A binder for this BlaI/MecI/CopY family transcriptional regulator from Eubacteriales has a mixed surface to match. The site is mostly helical, with aromatic and aliphatic side chains lying among charges, hydroxyls and exposed backbone. A nanobody has to cover the greasy parts without stranding polar groups that give up water on contact. Every structure and binding effect described here is computed, and none is measured.

The target sequence: MERQIYASEWKIMEYVWTYPGCTLMQIVKAMKEETGWAKSTVTTMVSRMEGKGLLLLSEGDGRAKRIDAAITREDASRAETKSLLDKIYQGSVGLLVSALVENDALPKEEIDELYRILKKAEEKEGDENDV

The starting nanobody: QVKLQESGGGLVQPGGSLRLSCASSVPIIFFDMLGWYRQAPGKQRELVAGILDSGILNYADSVKGRFTISRDDAKNTVFLQMNSLTTEDTAVYYCNAQLFFGSGNRSYWGQGTQVTVSS

The two are predicted to dock like this:
């Protein structure tokens, strides 16, 4: 079963992939500095992410559990790329971008950057070098 | 251009209540986080309350139990209900919306609305 990874959850995954076996308090400190999230918020996120199969908590030596990613960055990235390309194919991202343009939600240069990102995602899927 | 417009600020007595609103020019489902920050004179801007894209609510310890953040996606509006106000809540309150990217975040800010708690 494929899992939805929220953008907020991705921030925690990036930390855990960078620092395998980290503690909850290390994540809390990093997220507080980056986002201002409270300890209780991060604690809830980590608990939900464990339940979704994104994180593995194990008994540490001493006071705190150790946290590892349950999926690799590569597998998570591949699933997200495929989901984005499916949405482009079905036109869903195009409808969102059109709504943003109609409301002047983004400057033209940011729309061009979004378009470049989407084209790169499409080219990567067609390239298949990583398969 | 994303525009965030706050309203509902003003002068209120200690113990009173205010409700702030933030209207967005784009659908708020677009953002990965929606929130309120505040800045008192001579202090750094601080996060007051946020709603993450997962639905998890984030509150500063100083406002827990007194403030409630909410959203109305149909109206593209974010709210902050502020109860039991004290003079320490006096600040400019800013609406904030964020997009998360792998290398960083992009924030959009309102112009701010003044909240003054005074006798």
């Amino acid at each position: 079963m494929e899992r939805q990874i929220y953008a907020s959850e991705w921030k925690i995954m990036e930390y855990v992939w960078t620092y395998p076996g980290c503690t909850l308090m290390q994540i809390v400190k990093a997220m507080k500095e980056e986002t201002g999230w409270a300890k209780s918020t991060v604690t809830t996120m980590v608990s939900r992410m464990e339940g979704k199969g994104l994180l593995l908590l194990s008994e540490g030596d001493g006071r705190a559990k150790r946290i590892d990613a349950a999926i690799t960055r590569e597998d998570a990235s591949r699933a997200e790329t495929k989901s984005l390309l499916d949405k482009i194919y079905q036109g869903s991202v195009g409808l969102l971008v059109s709504a943003l343009v109609e409301n002047d939600a983004l400057p033209k240069e940011e729309i061009d950057e979004l378009y470049r990102i989407l084209k790169k995602a499409e080219e990567k899927e067609g390239d298949e070098n990583d398969v | 251009q994303v525009k965030l417009q706050e309203s509902g600020g003003g002068l209120v007595q200690p113990g009173g209540s205010l409700r702030l609103s933030c209207a967005s020019s784009v659908p708020i489902i677009f953002f990965d986080m929606l929130g309120w920050y505040r800045q008192a004179p001579g202090k750094q801007r601080e996060l007051v309350a946020g709603i993450l894209d997962s639905g998890i609510l984030n509150y500063a310890d100083s406002v827990k139990g007194r403030f409630t953040i909410s959203r109305d996606d149909a109206k593209n509006t974010v709210f902050l209900q502020m109860n039991s106000l004290t003079t320490e809540d006096t600040a400019v309150y800013y609406c904030n919306a964020q997009l998360f990217f792998g290398s960083g975040n992009r924030s959009y800010w309102g112009q701010g609305t003044q909240v003054t708690v005074s006798s």

Numbering is sequential along each chain and follows no antibody scheme. All replacements are in the binder, and each mutant is built on the running best and compared with it.

The first mutant combines F30L, L52M and I56V, and it is a poorer predicted binder. In the starting design, binder F30 rests on target L96, while L52 and I56 in CDR2 cover target S8, W37, T44, M45 and R48. The replacements stay hydrophobic but differ in shape, which may spoil the fit. The mutant cannot be placed reliably, so its contacts offer no explanation.

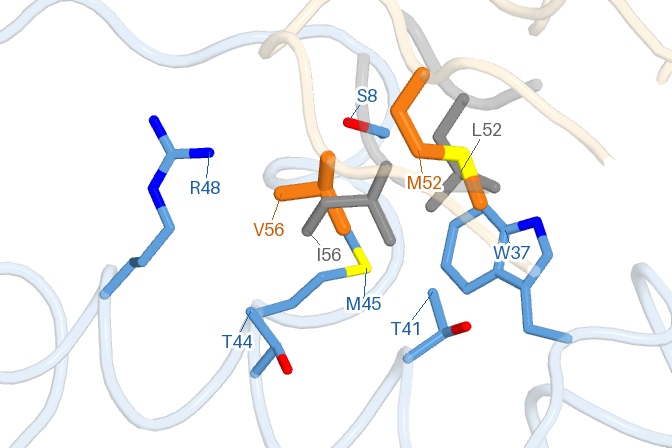
I56V and L52M near target W37, T44, M45 and R48, with old side chains in gray, new ones in orange and target residues in blue. These views use one predicted model apiece and draw its polar contacts as dashes; the description keeps to bonds found in a majority of the models.

D53I, S54I, F100Y and Y108F together make a far poorer predicted binder. Binder D53 in CDR2 normally hydrogen-bonds to the target's S8 side chain and the backbone of A7 and S8, which an isoleucine side chain cannot do. F100Y adds a hydroxyl to a CDR3 ring nestled among target A7, S8, K11 and W37. Either could be costly, but no dependable pose emerges.

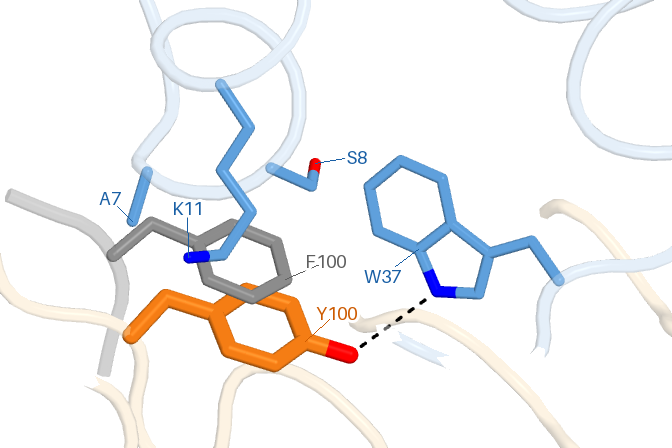
F100Y among target A7, S8, K11 and W37.

With D32G, L57F and Y59F, the nanobody is a better predicted binder, and all three are carried forward. In CDR1, binder G32 gives up the aspartate's contact with target A7 and only grazes S8. F57 gains a backbone hydrogen bond to target T41, while F59 stays marginal. Binder L52 and F100 newly touch target T41 and T35, so the benefit may come from subtle reseating.

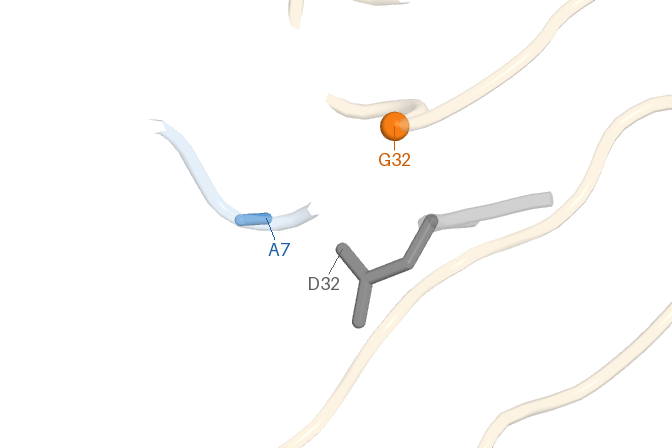
D32G beside target A7.

Next come D53Y, G102N and S103Y, which yield a much poorer predicted binder. Tyrosine puts a bulky ring where binder D53 fits against the target backbone. The other two replacements enlarge small CDR3 residues near target K11 and E14. Crowding is plausible at either spot, though there is no trustworthy pose to check.

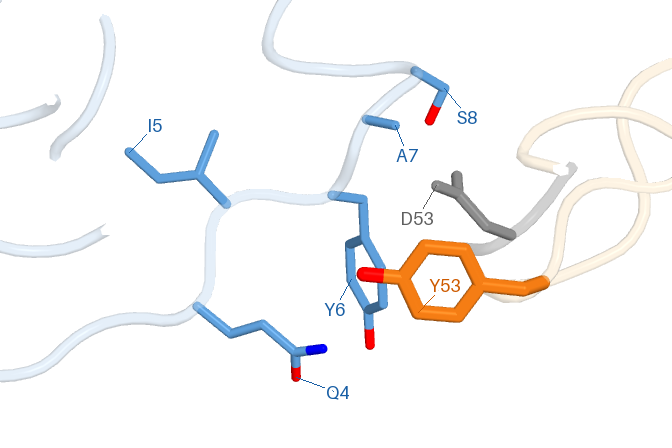
D53Y near target Y6, A7 and S8, with the mutant laid onto the earlier design's pose.

S54N, N58D and S103R produce a better predicted binder, which becomes the running best. Binder N54 still lies against target Y6, and D58 preserves the hydrogen bonds to target T41 and the A38 backbone. R103 keeps the serine's backbone bond to target K11, while its long side chain reaches Y15 and forms a salt bridge with E34. That reach is the likeliest benefit, although it is not tested alone.

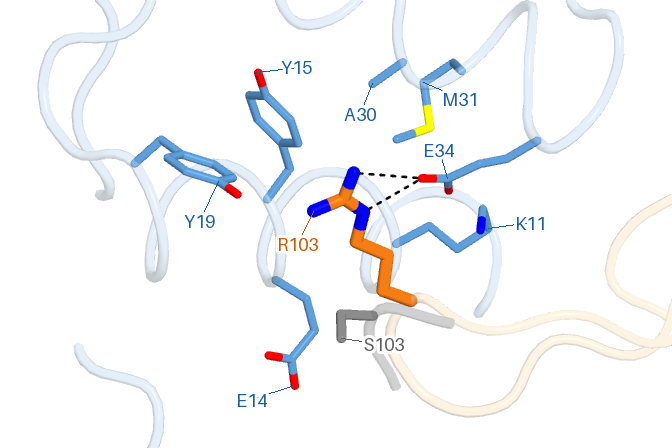
S103R near target K11, E14, Y15 and E34.

The mutant carrying I29S, L52S and D58F is a far poorer predicted binder. Position 29 has no steady target contact before or after. Binder L52 had covered target S8, W37, T41 and M45, whereas serine only brushes S8 and M45. F58 leans on target T41 and M45 but loses the aspartate's hydrogen bonds. CDR2 seems to need its greasy and polar groups where they were.

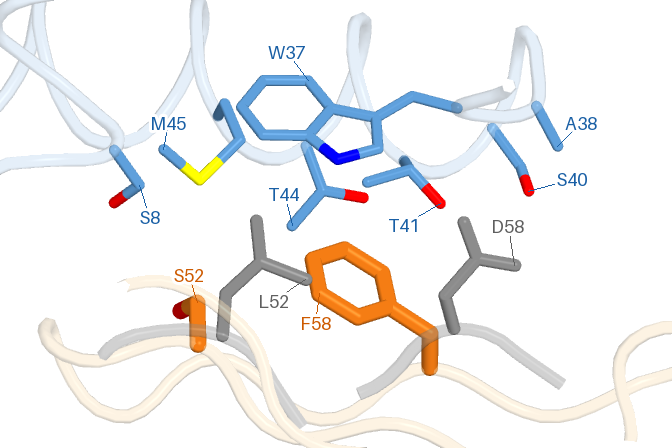
D58F and L52S near target W37, A38, T41 and M45.

A poorer predicted binder results from G32D, N105T and R106I. Locally, each looks attractive. Binder D32 forms a salt bridge with target K87, T105 hydrogen-bonds to target K11 and E34, and I106 meets target A99, N103 and L106. However, the pose shifts. Binder R103 loses its hold on target K11 and Y15 and, despite pairing with E14, approaches the like charge of R73. These costs may outweigh the gains.

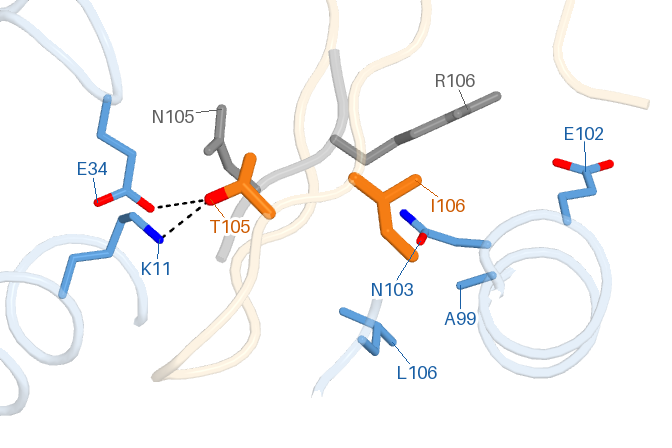
R106I and N105T with target K11, E34, A99, N103 and L106.

Combining F30K, R103K, N105G and R106Y also gives a poorer predicted binder. Binder K30 finds target L95, and Y106 settles against target A99 and N103. Lysine at 103 keeps the positive charge but touches only target E14, losing the E34 salt bridge, while G105 drops the bond to the E34 backbone. Charge alone apparently does not reproduce arginine's fit.

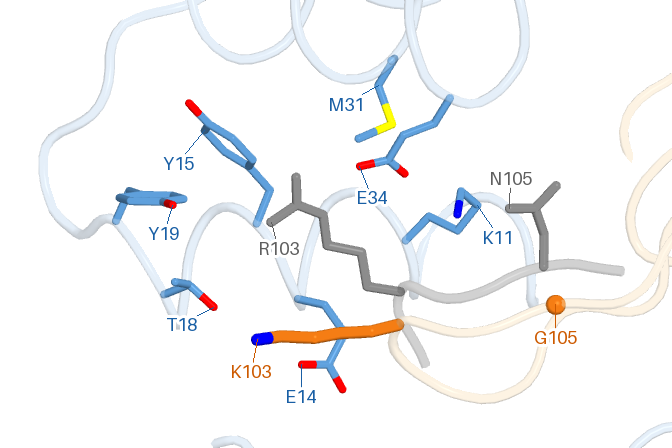
R103K and N105G near target K11, E14, Y15 and E34.

V26I, D53N, F57Q and D58Q leave a much poorer predicted binder. Binder V26 and F57 had little or no target contact, but both aspartates made hydrogen bonds. D53N keeps the size while removing the charge and turning an acceptor into a donor, which may suit the target backbone at A7 and S8 less well. D58Q lengthens the partner of target T41. Without a credible pose, the cause stays open.

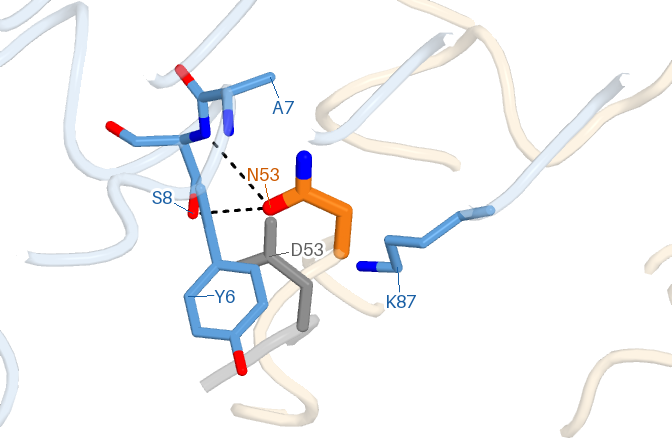
D53N beside target Y6, A7, S8 and K87.

With F30S, G32D, F57L and R106I, the result is a better predicted binder and a new running best. Binder F30 had only skimmed the target, whereas S30 hydrogen-bonds to the target's Q90 backbone and, through its own backbone, to S92. D32 pairs with target K87, and L57 stays peripheral. I106 trades arginine's faint contact for a hydrophobic seat on target A99 and L100. G32D and R106I also appeared in a losing mutant, so their company evidently matters.

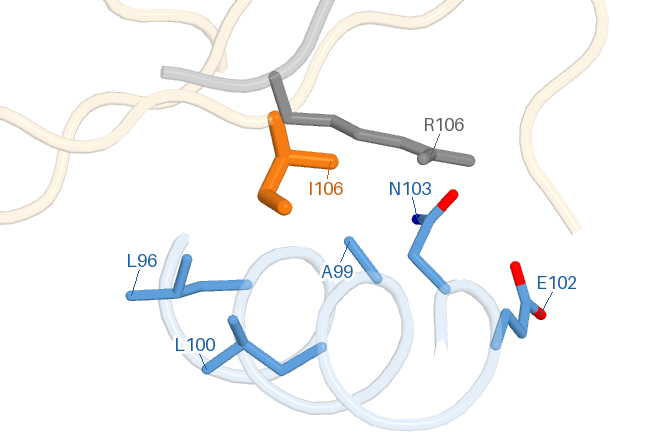
R106I near target L96, A99, L100 and N103.

D32V, R103K and I106N make a far poorer predicted binder. Valine touches target S8 and W37 but cannot keep the salt bridge to K87. Binder K103 only just reaches target E34, and polar N106 leaves the hydrophobic patch at target A99 and L100. The pose moves too, consistent with several anchors letting go at once.

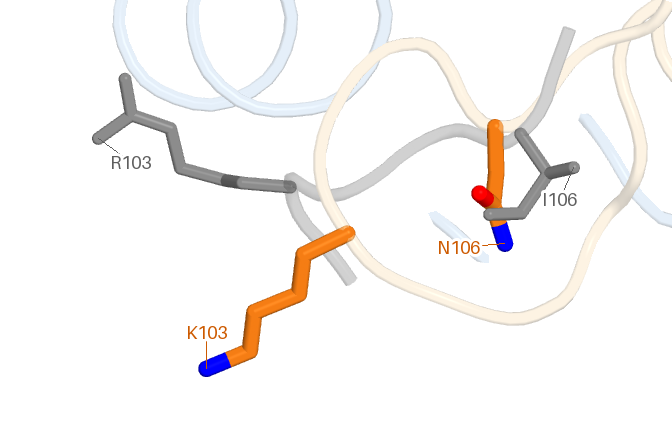
R103K and I106N, with the old binder laid onto the new pose and no target residue close enough to draw.

The set N54D, F100K and I106L is likewise a much poorer predicted binder. Binder D54 keeps target Y6 but brings negative charge close to E9. K100 turns toward target W10 and E80, abandoning the phenylalanine's contacts with S8, K11, T35 and W37. L106 holds target A99 but exchanges L100 for N103. Repulsion and lost aromatic packing are both reasonable suspects.

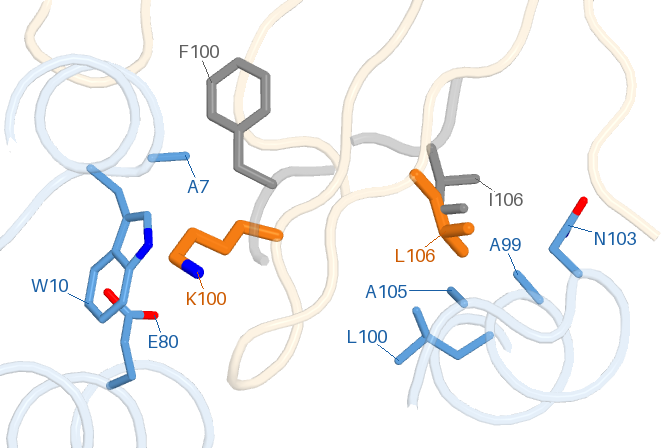
F100K and I106L with target A7, W10, E80, A99, L100 and N103.

Trimming CDR3 with F100I, F101L and R103G gives a far poorer predicted binder. Binder I100 retains only target A7 and K11, and L101 keeps target L96 but no longer reaches L100. G103 loses all of arginine's steady contacts. The smaller residues probably leave too much of the site uncovered.

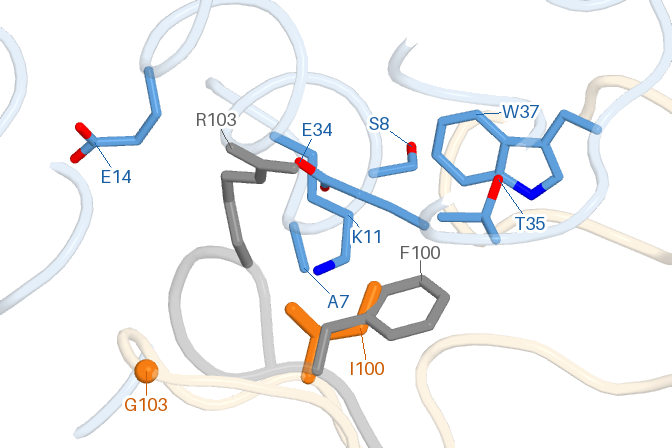
F100I and R103G near target A7, K11, E34, T35 and W37.

For G102R, N105T and I106V, the outcome is a poorer predicted binder. Where glycine hardly touched the target, binder R102 lies on W10 and forms salt bridges with E80 and E113. T105 bonds to target K11 and E34, and V106 swaps target L100 for N103 and L106. Meanwhile, binder R103 loses contacts with target K11, E14 and Y15. As in the earlier N105T mutant, new bonds may come at this arginine's expense.

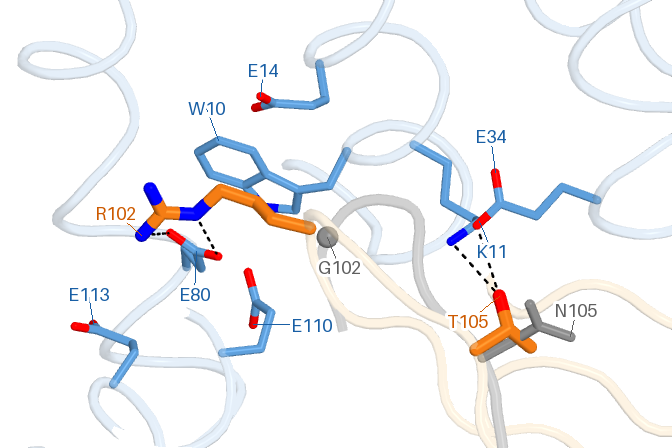
G102R and N105T with target W10, K11, E34, E80 and E113.

S30R, F31Y, D53P and N54L add up to a much poorer predicted binder. Binder F31 had no steady contact, but arginine replaces the small serine bonded near target Q90 and S92. Beside target Y6, leucine replaces a polar amide, and proline removes D53's carboxylate while constraining the loop. The mutant's placement is too uncertain to separate these effects.

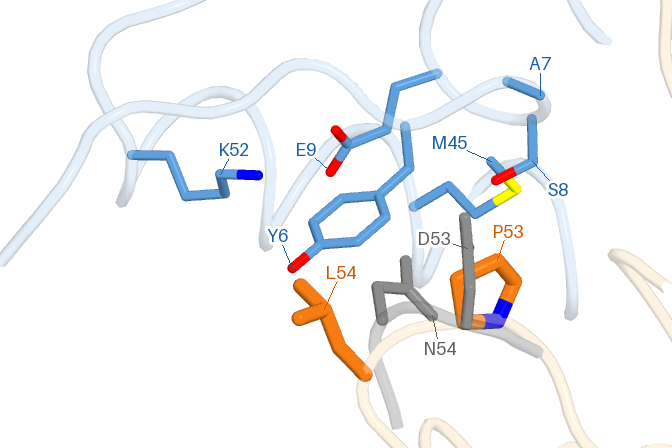
D53P and N54L near target Y6, A7, S8 and E9.

The best design overall comes from the F30S, G32D, F57L and R106I mutant. Positions 32 and 57 have returned to their original residues, leaving F30S, S54N, N58D, Y59F, S103R and R106I as the net changes. It is a far better predicted binder than the start, with moderate confidence in the modelled interface.

Its sequence: QVKLQESGGGLVQPGGSLRLSCASSVPIISFDMLGWYRQAPGKQRELVAGILDNGILDFADSVKGRFTISRDDAKNTVFLQMNSLTTEDTAVYYCNAQLFFGRGNISYWGQGTQVTVSS

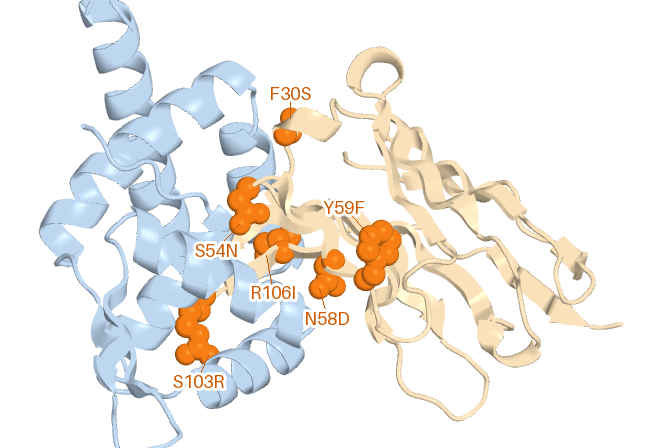
The whole final complex, with the target pale blue, the binder pale orange and side chains that differ from the start as orange spheres.

The predictions favor a CDR2 that pairs hydrogen bonding with hydrophobic cover. Binder D53 serves target A7 and S8, an aspartate or asparagine at 58 serves A38 and T41, and L52 and I56 cover the patch around target W37 and M45. In CDR3, they favor phenylalanine at 100 against target K11 and W37, hydrophobic residues at 101 and 106 for target L96, A99 and L100, and arginine at 103 reaching Y15 and E34. In CDR1, S30 suits target Q90 and S92, while D32 can pair with K87 in the right context.

Every mutant that replaces D53, F100 or R103 is a poorer predicted binder, though always alongside other replacements. The predictions also caution against shrinking the hydrophobic contacts, placing an acid near target E9, and adding bonds that displace binder R103 from its place beside target K11 and Y15.